# A nanobody at the end of a target helix

A glutamate near the end of a helix lay at the centre of this site, with a nanobody loop gathered around it and hydrogen-bonded to it through the loop's backbone. It belonged to the target, a bacterial dinitrogenase iron-molybdenum cofactor biosynthesis domain-containing protein. All structures and shifts in binding described here were computed, not measured.

Target sequence: MIIFISAQEPKLDGAIDERFGRCPYLIKMDTESGQWEALANPGASHSGGAGVAAAQFLIDQKANVAISGDFGPHAASALAAANVEMRLFGDHTSSVQQILSRYEQGLLPAFK

Starting nanobody sequence: EVQLVESGGGLVQPGGSLRLSCAASGFTFSNYLMSWVRQAPGKGLEWVAVITRLFGDTDYVDSVKGRFTISRDNAKKSLYLQMNSLRAEDTAVYYCARRRKGGNAYEIGSIDVRGQGTLVTVSS

In silico complex, binder last:
């Protein structure tokens, strides 16, 4: 399972970023292998359509789950059409690793 | 084909210790969040402890915090419960439990596989 988390820093103990489309980094976690990497978010450099660009990037990366503070309507539509599960951080002071642990525990709310 | 087999239960005096083991087979153990649950005589199932798969994060019911330690060994496909400072109220059948993917870590209803259990009796 491939999970993406919007992040301010390129590390697991770094802060999450509430913004899906314009966060500087997307953390990719492969839950099968336990391997992860930080990727620059292509949406962050767009003058417009940042959320759609970020969503397409996740789809190209074979994402199964996207976790962020919110999703814009166009990003959410693109992710939903590709069957990417969308989850919200819920609370606002957490690291990427803490969010992954909460996701594994079934504690993150679904984006509707 | 999926099996969980608990062992290590027995009779122990208050203040004593036991170590429970659970051998898993028939599934990819490292892919699942695992729990210990227990059932005291005449009572329903109670969640006791949980351990995550990715980072090994643990949590416990308040009544056992500081006394019980859950651990796992993915290479041996095994789950453990170290129980120290045992009390009469810890008397129960203890079950190793696999949690359904995406299930809430703390809900009994999220358990999709459970073993036959091992009896722990703490003499009063």
């Amino acid at each position: 399972m491939i999970i993406f988390i919007s992040a301010q820093e390129p590390k697991l103990d770094g802060a999450i970023d509430e913004r899906f489309g314009r966060c500087p980094y997307l953390i990719k976690m492969d839950t099968e292998s336990g391997q992860w990497e930080a990727l620059a978010n292509p949406g962050a450099s767009h003058s417009g359509g940042a959320g759609v660009a970020a969503a397409q990037f996740l789809i190209d990366q074979k994402a199964n789950v996207a976790i962020s503070g919110d999703f814009g309507p166009h990003a959410a539509s693109a992710l939903a059409a590709a069957n990417v599960e969308m989850r919200l951080f819920g609370d606002h002071t957490s690291s990427v690793q803490q969010i992954l642990s909460r996701y594994e525990q079934g504690l993150l709310p679904a984006f509707k | 084909e999926v099996q969980l087999v608990e062992s290590g239960g027995g009779l122990v005096q208050p203040g004593g210790s036991l170590r429970l083991s659970c051998a898993a087979s028939g599934f990819t153990f490292s892919n699942y969040l695992m729990s210990w649950v227990r059932q005291a005589p005449g009572k329903g199932l109670e969640w006791v402890a949980v351990i995550t798969r990715l980072f090994g994060d643990t949590d416990y019911v308040d009544s056992v915090k500081g006394r019980f330690t859950i651990s796992r060994d993915n290479a041996k496909k095994s789950l453990y419960l170290q129980m120290n400072s045992l009390r009469a109220e810890d008397t129960a059948v203890y079950y190793c439990a696999r949690r359904r993917k995406g299930g809430n870590a703390y809900e009994i209803g999220s358990i999709d596989v459970r073993g036959q259990g091992t009896l722990v009796t703490v003499s009063s």

Residues are numbered sequentially along each chain, not by an antibody scheme. The glutamate was target Glu104, which shared its helix with Gln97, Leu100, Ser101 and Gln105. The binder approached through Leu33 of CDR1, a stretch of CDR2 from Thr52 to Asp57, and Ala105 and Tyr106 of CDR3. Each variant was built from and compared with the baseline, the best design up to that point.

## CDR2 beside the glutamate

Leu54Asn, in CDR2, was predicted to destabilize the complex. The binder's leucine had rested against target Thr31 and Glu104 while its backbone hydrogen-bonded to the glutamate. With asparagine, the nanobody could not be placed reliably, so its new contacts were unknown. Asparagine is close to leucine in size but polar, which suggests that the position benefited from a nonpolar surface.

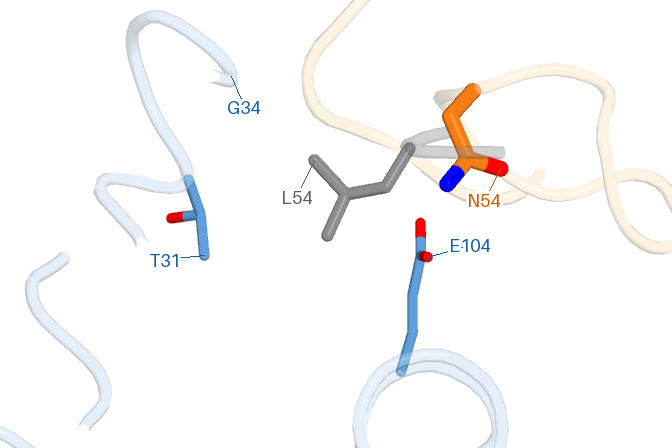
Leu54Asn is overlaid on the baseline pose, with the old side chain gray, the new one orange, and target Thr31, Gly34 and Glu104 blue. Throughout, dashed lines are the polar contacts of just the one model drawn; the text follows the consensus of the predictions, so the two can differ.

Computed binding also went down with Leu54Asn/Phe55Leu. The binder's Phe55 had covered a patch formed by target Leu12, Gln97 and Leu100, and no dependable model showed whether leucine could do the same. Since Leu54Asn was unfavorable alone, the result said little about the loss of the ring.

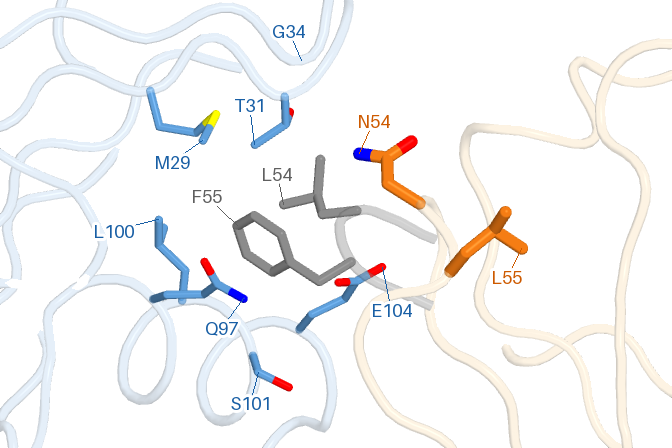
Leu54Asn/Phe55Leu is superimposed on the baseline pose near target Thr31, Gln97, Leu100 and Glu104.

## CDR1 against the helix end

Leu33Lys was disfavored by the calculation. Binder Leu33 had lain against target Glu104 and Gln105, whereas the lysine variant had no well-defined position on the target. A positive charge beside a glutamate can look attractive, but an exposed salt bridge often repays little of the cost of stripping water from both partners. Leucine may have been better suited to the carbon-rich stems of these polar side chains.

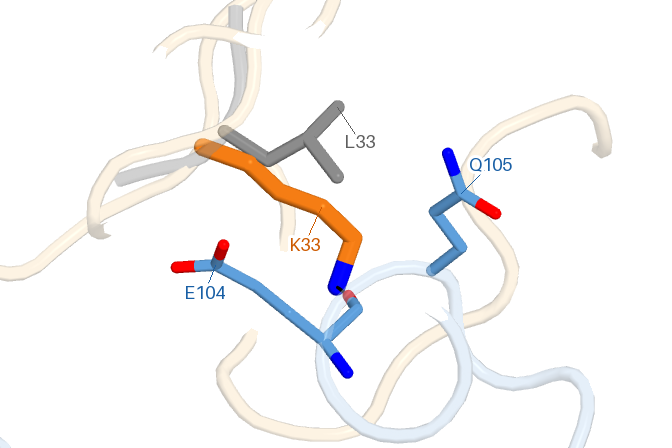
Leu33Lys is shown beside target Glu104 and Gln105.

The Leu33Arg/Phe55Leu variant was predicted to bind more weakly, and the starting design remained the baseline. It put another positive charge where leucine had met target Glu104 and Gln105, and removed the ring that had reached target Leu12 and Leu100. Its bound structure was uncertain, and either change could have been responsible.

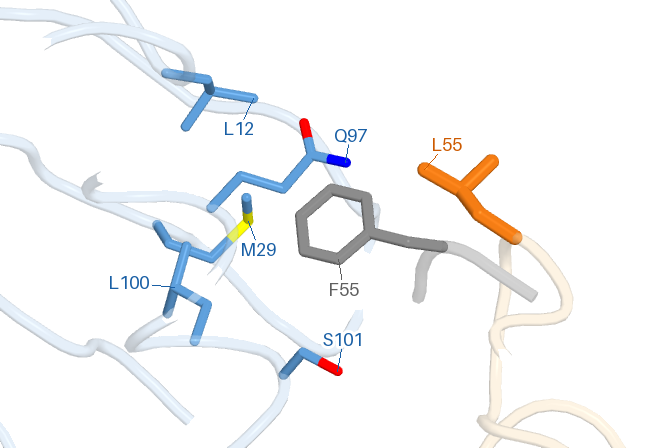
Phe55Leu is laid onto the baseline pose among target Leu12, Gln97 and Leu100.

## The flanks of CDR2 and the neighboring loops

Arg53Ser/Asp57Thr was predicted to stabilize the complex and became the baseline. Binder Arg53 had hydrogen-bonded to the backbone of target Thr31 and leaned on Glu104. Serine gave up these contacts but kept the main-chain hydrogen bond to the glutamate. Binder Thr57 preserved the aspartate's hydrogen bond to target Ser101 and added packing against it.

Elsewhere, binder Leu54 now reached target Met29, while binder Leu33 lost touch with target Glu104 and binder Tyr106 lost its hydrogen bond to target Gln105. Threonine may have helped by offering a hydroxyl and a methyl group without a negative charge near the glutamate, but neither change was tested alone.

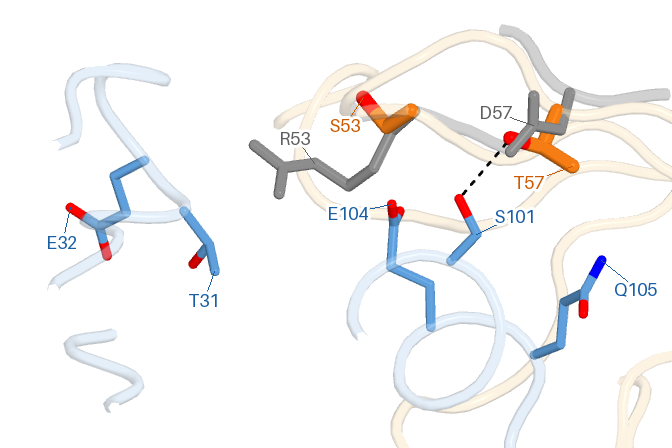
Arg53Ser/Asp57Thr is shown with target Thr31, Ser101, Glu104 and Gln105.

With Ser53Lys/Leu54Ile, computed binding fell sharply. Both binder positions had made backbone hydrogen bonds to target Glu104, and the leucine had fitted among target Met29, Thr31 and Glu104. No trustworthy arrangement emerged for the variant. Isoleucine branches next to the backbone and might have distorted this closely engaged segment, although the lysine could also have contributed.

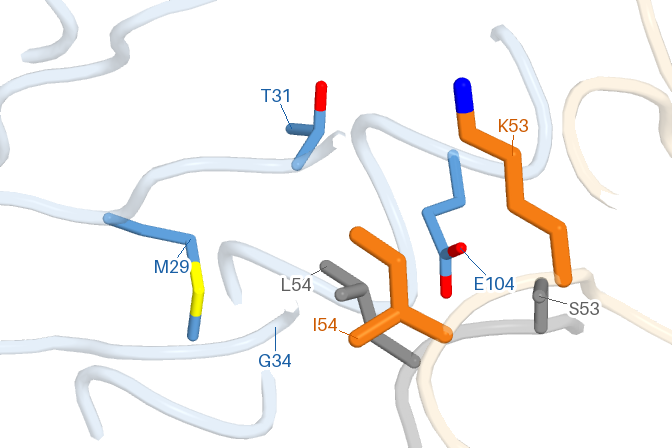
Ser53Lys/Leu54Ile appears next to target Met29, Thr31 and Glu104.

The calculation strongly disfavored Leu33Phe/Phe55Ser. One change enlarged the binder side chain touching target Gln105, and the other left only a small hydroxyl group to face target Leu12, Gln97 and Leu100. Crowding at the first site and lost nonpolar contact at the second were both plausible, but the model was too uncertain to distinguish them.

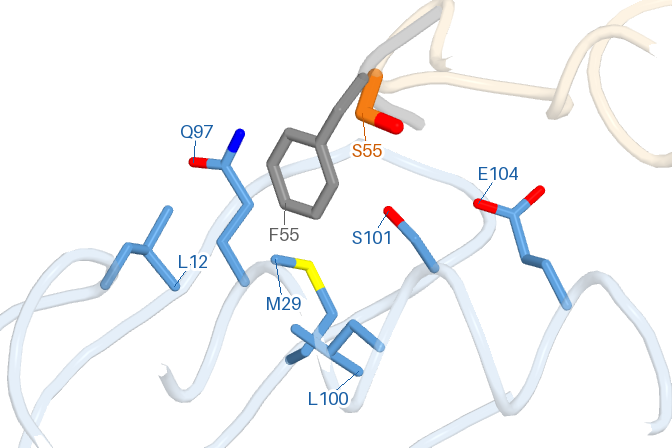
Phe55Ser is overlaid on the baseline pose beside target Leu12, Gln97 and Leu100.

Thr52Lys was predicted to destabilize the complex severely. The binder's compact threonine had been tucked against target Glu104 and Gln105, and the variant found no convincing fit. A long, charged side chain was probably hard to accommodate there. As at binder position 33, proximity to the glutamate was not enough to make lysine useful.

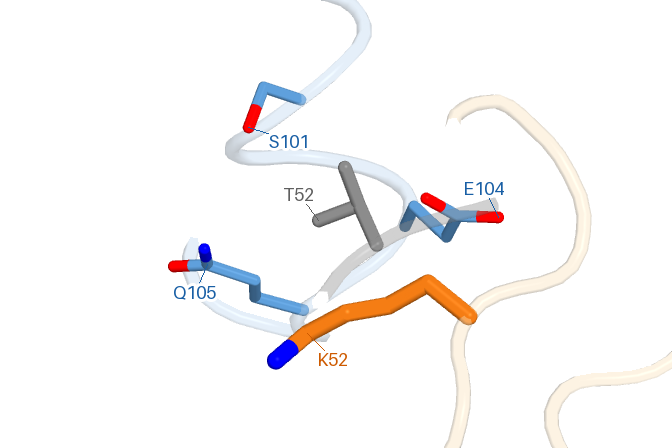
Thr52Lys is drawn with target Ser101, Glu104 and Gln105.

Ser53Phe left computed binding about the same, so serine stayed in the baseline. The backbone hydrogen bond to target Glu104 persisted, and the new ring lay against target Met1, Thr31 and Glu104. Binder Asn31 also gained packing against target Met1 and hydrogen bonds to that residue's backbone and to target Thr31.

In exchange, binder Leu54 no longer packed against target Glu104, binder Phe55 parted from target Leu12, and binder Thr57 lost its hydrogen bond to target Ser101. The gains on one side of the loop apparently offset the losses on the other, a reason to judge a larger side chain by the whole interface.

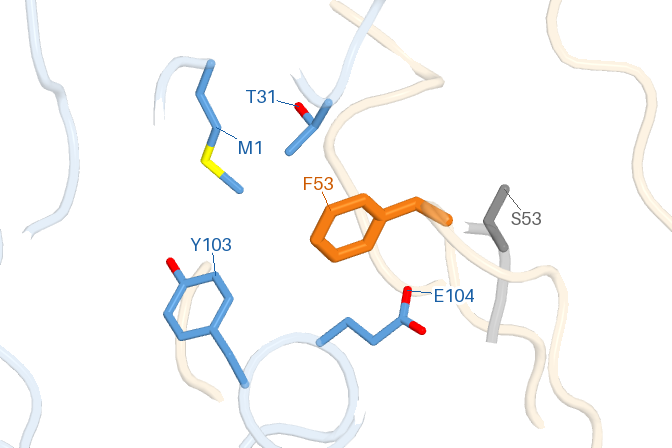
Ser53Phe is shown among target Met1, Thr31, Tyr103 and Glu104.

Much weaker binding was predicted for Leu33Pro/Leu54Ile. The binder's Leu33 had touched target Gln105, and its Leu54 had met target Met29, Thr31 and Glu104. What replaced these contacts could not be established. Proline restricts the backbone and isoleucine moves bulk toward it, so nonpolar character alone seemed insufficient at one or both positions.

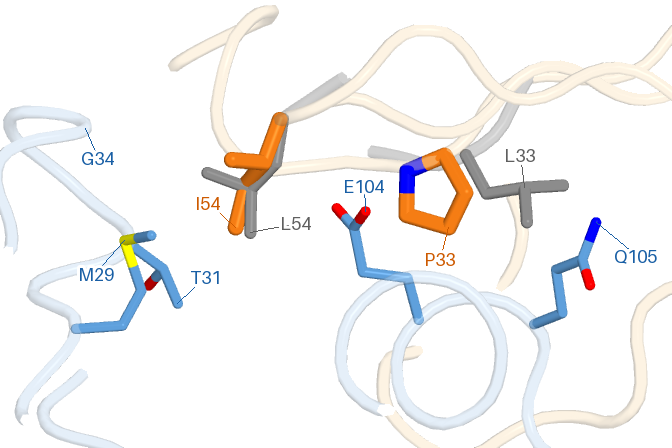
Leu33Pro/Leu54Ile appears with target Met29, Thr31, Glu104 and Gln105.

Thr52Ile/Tyr106Met sent computed binding steeply down. In the baseline, binder Thr52 adjoined target Glu104 and Gln105, while Tyr106 in CDR3 rested on target Leu107. The variant, which could not be positioned with confidence, exchanged a small polar residue for a larger nonpolar one and a flat ring for a flexible chain. Either exchange might have spoiled the fit.

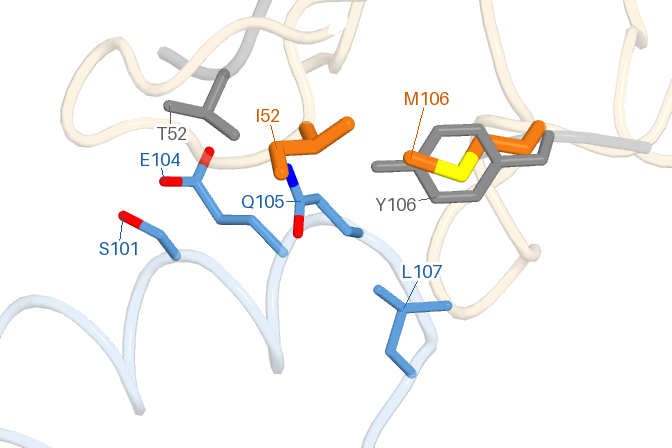
Thr52Ile/Tyr106Met is superimposed on the baseline pose near target Glu104, Gln105 and Leu107.

Leu33Ile/Phe55Leu was heavily disfavored by the calculation. Both replacements kept the hydrophobic character of the binder residues that had met target Gln105 and the patch around target Leu100, yet no reliable complex was obtained. Shape therefore appeared to matter, whether the branching of the first side chain or the breadth of the second.

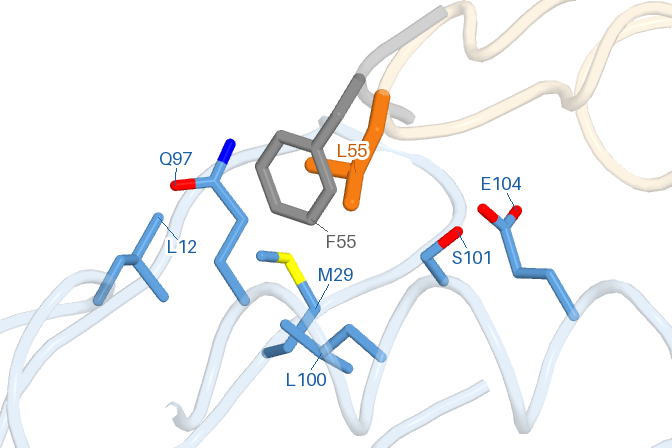
Phe55Leu is shown facing target Leu12, Gln97 and Leu100.

For Leu33Asp/Thr52Ile, the prediction was a large destabilization. Both original binder residues had contacted target Gln105, and the threonine had also touched Glu104. Aspartate could have been repelled by that glutamate, and isoleucine could have crowded the helix, but there was no credible structure against which to check either idea. The baseline still carried only Arg53Ser/Asp57Thr.

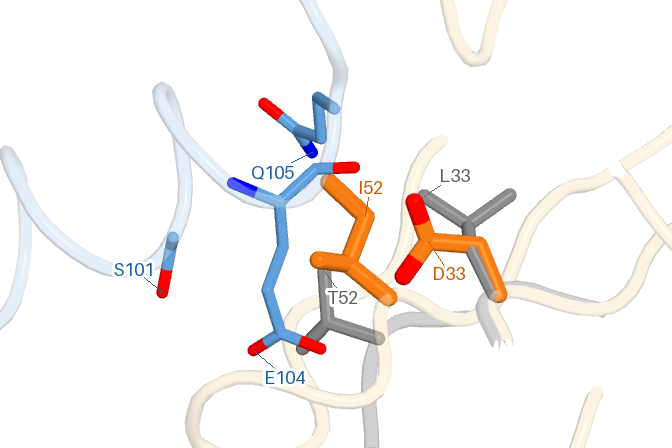
Leu33Asp/Thr52Ile is laid onto the baseline pose beside target Ser101, Glu104 and Gln105.

## CDR3 and CDR2 around target Glu104 and Gln105

Ser53Ile/Ala105Ser was predicted to bind more tightly, and both changes were carried forward. Binder Ala105 had packed against target Gln105 and shared a backbone-to-backbone hydrogen bond with it. Serine retained these contacts and added a hydrogen bond through its hydroxyl, a natural partner for glutamine. Binder Ile53 simply kept the backbone bond to target Glu104.

Nearby, binder Leu33 regained contact with target Glu104 as binder Thr52 lost it, and binder Tyr106 recovered its hydrogen bond to target Gln105. This comparison alone could not apportion the benefit between the changes.

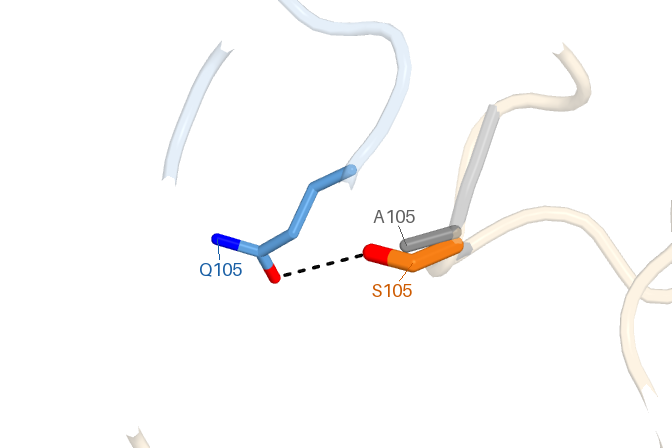
Ala105Ser in the binder is drawn beside target Gln105.

Computed binding dropped far below the new baseline with Ile53Leu/Phe55Val. Binder Ile53 had engaged target Glu104 through its backbone, whereas the Phe55 ring had spanned target Leu12, Gln97 and Leu100. The variant's placement was unresolved. Because position 53 had accepted several quite different side chains, the short valine was the likelier cause, though this pair did not isolate it.

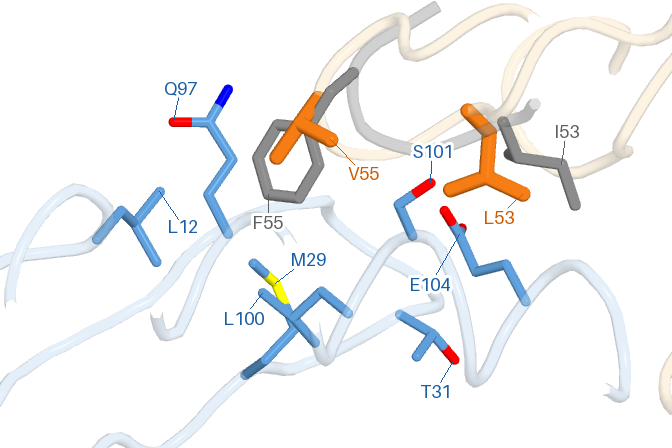
Ile53Leu/Phe55Val is shown with target Leu12, Thr31, Gln97, Leu100 and Glu104.

Ser105Ala, which restored the binder's alanine while keeping Ile53, was disfavored by the calculation. The backbone hydrogen bond and packing with target Gln105 survived, and only the side-chain hydrogen bond disappeared. This single change showed that serine contributed to predicted binding in its own right, most likely through that bond, and it stayed in the baseline.

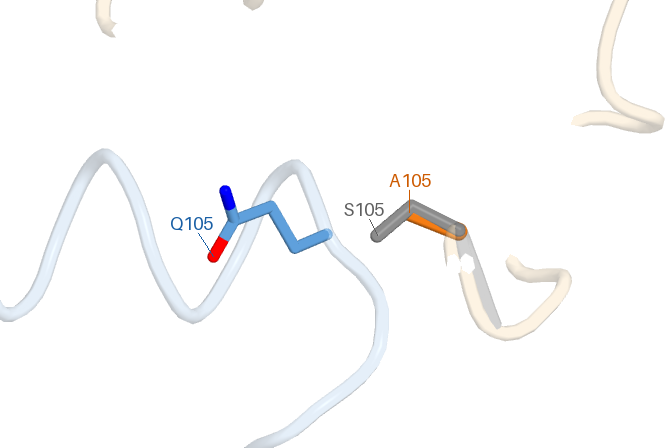
Ser105Ala in the binder appears next to target Gln105.

With Arg99Pro in CDR3, computed binding went up, and the variant became the baseline. In the preceding baseline, binder Arg99 had hydrogen-bonded to the backbone of target Glu104 and lain against Gln105. Proline made no persistent contact with the target, although binder Ile53 gained packing against Glu104. The contacts did not readily explain the improvement. Proline may have stiffened CDR3 in a suitable shape, or removed the cost of immobilizing a long, charged side chain.

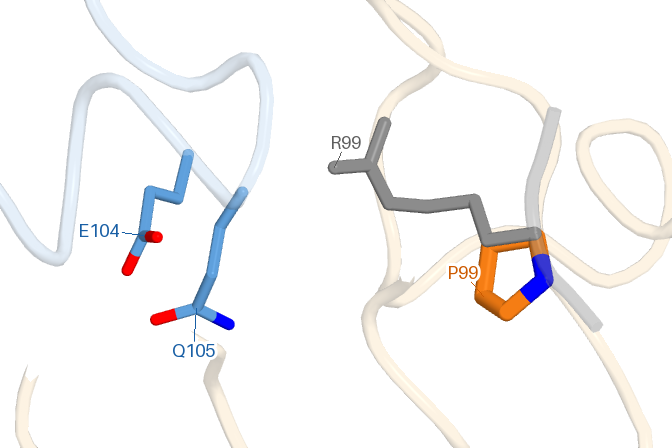
Arg99Pro is shown with target Glu104 and Gln105.

## The rim and the nonpolar patch

Ile53Tyr/Gly102Gln was predicted to bind far more weakly. Binder Ile53 had both packed against and hydrogen-bonded to target Glu104, while Gly102 in CDR3 had only grazed target Gly106. The variant yielded no interpretable interface. Phenylalanine had been tolerated at position 53 in an earlier baseline, so a ring alone seemed an unlikely explanation. The tyrosine hydroxyl may have fitted poorly, or CDR3 may have needed the backbone freedom of glycine.

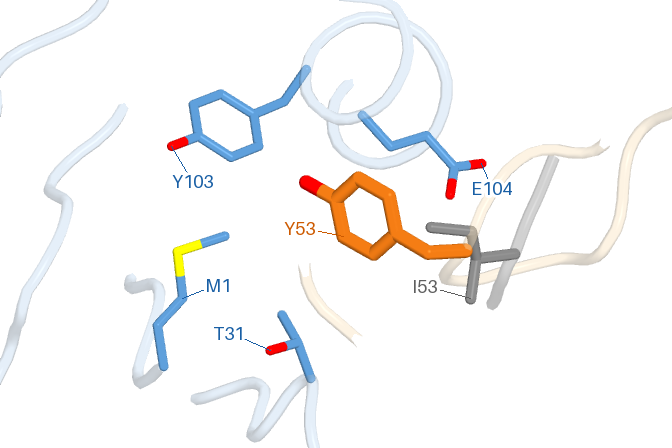
Ile53Tyr is drawn among target Met1, Thr31, Tyr103 and Glu104.

Phe55Val alone was predicted to destabilize the complex greatly and was not kept. Without the ring that had covered target Leu12, Gln97 and Leu100, the nanobody had no clear bound arrangement. Valine is hydrophobic but was probably too short to span this patch. That reading agreed with the earlier variants carrying leucine, serine or valine here, although each had included another change.

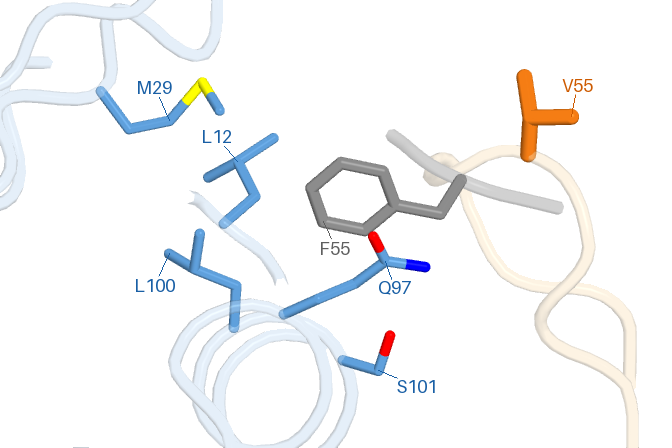
Phe55Val is overlaid on the baseline pose near target Leu12, Gln97 and Leu100.

## The interface as a whole

The best design carried Arg53Ile/Asp57Thr/Arg99Pro/Ala105Ser relative to the start. The calculation favored it over the starting nanobody by a wide margin, with moderate confidence in the modelled interface.

Final nanobody sequence: EVQLVESGGGLVQPGGSLRLSCAASGFTFSNYLMSWVRQAPGKGLEWVAVITILFGTTDYVDSVKGRFTISRDNAKKSLYLQMNSLRAEDTAVYYCARPRKGGNSYEIGSIDVRGQGTLVTVSS

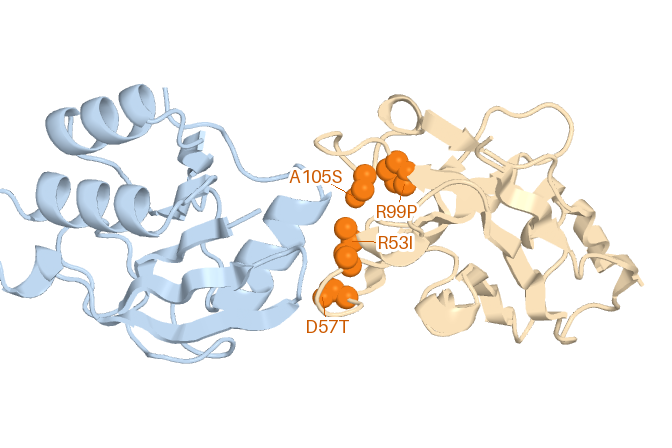
The final complex is shown with the target pale blue, the binder pale orange, and the side chains that differ from the start as orange spheres.

The predictions favored a binder that held target Glu104 with the backbone of CDR2 positions 53 and 54, held target Gln105 with the backbone of CDR3 position 105, and surrounded these bonds with uncharged side chains. Single changes supported a broad aromatic Phe55 over target Leu12, Gln97 and Leu100, a nonpolar Leu54 toward target Met29 and Thr31, and Leu33 and a compact Thr52 against the helix end. They also supported serine over alanine at binder position 105 and proline over arginine at 99. The binder's Thr57 on target Ser101 and Tyr106 on target Gln105 and Leu107 completed the interface, though they were tested only in pairs of changes. Position 53 was the most accommodating.

The calculations argued against lysine at binder position 33 or 52 despite the nearby glutamate, against polar asparagine at 54, and against shrinking Phe55. Even conservative replacements of the binder's Leu33 and Leu54 appeared only in disfavored combinations. Predicted binding was best where these packing residues kept their shapes and small hydroxyl-bearing side chains met the polar groups of the target helix.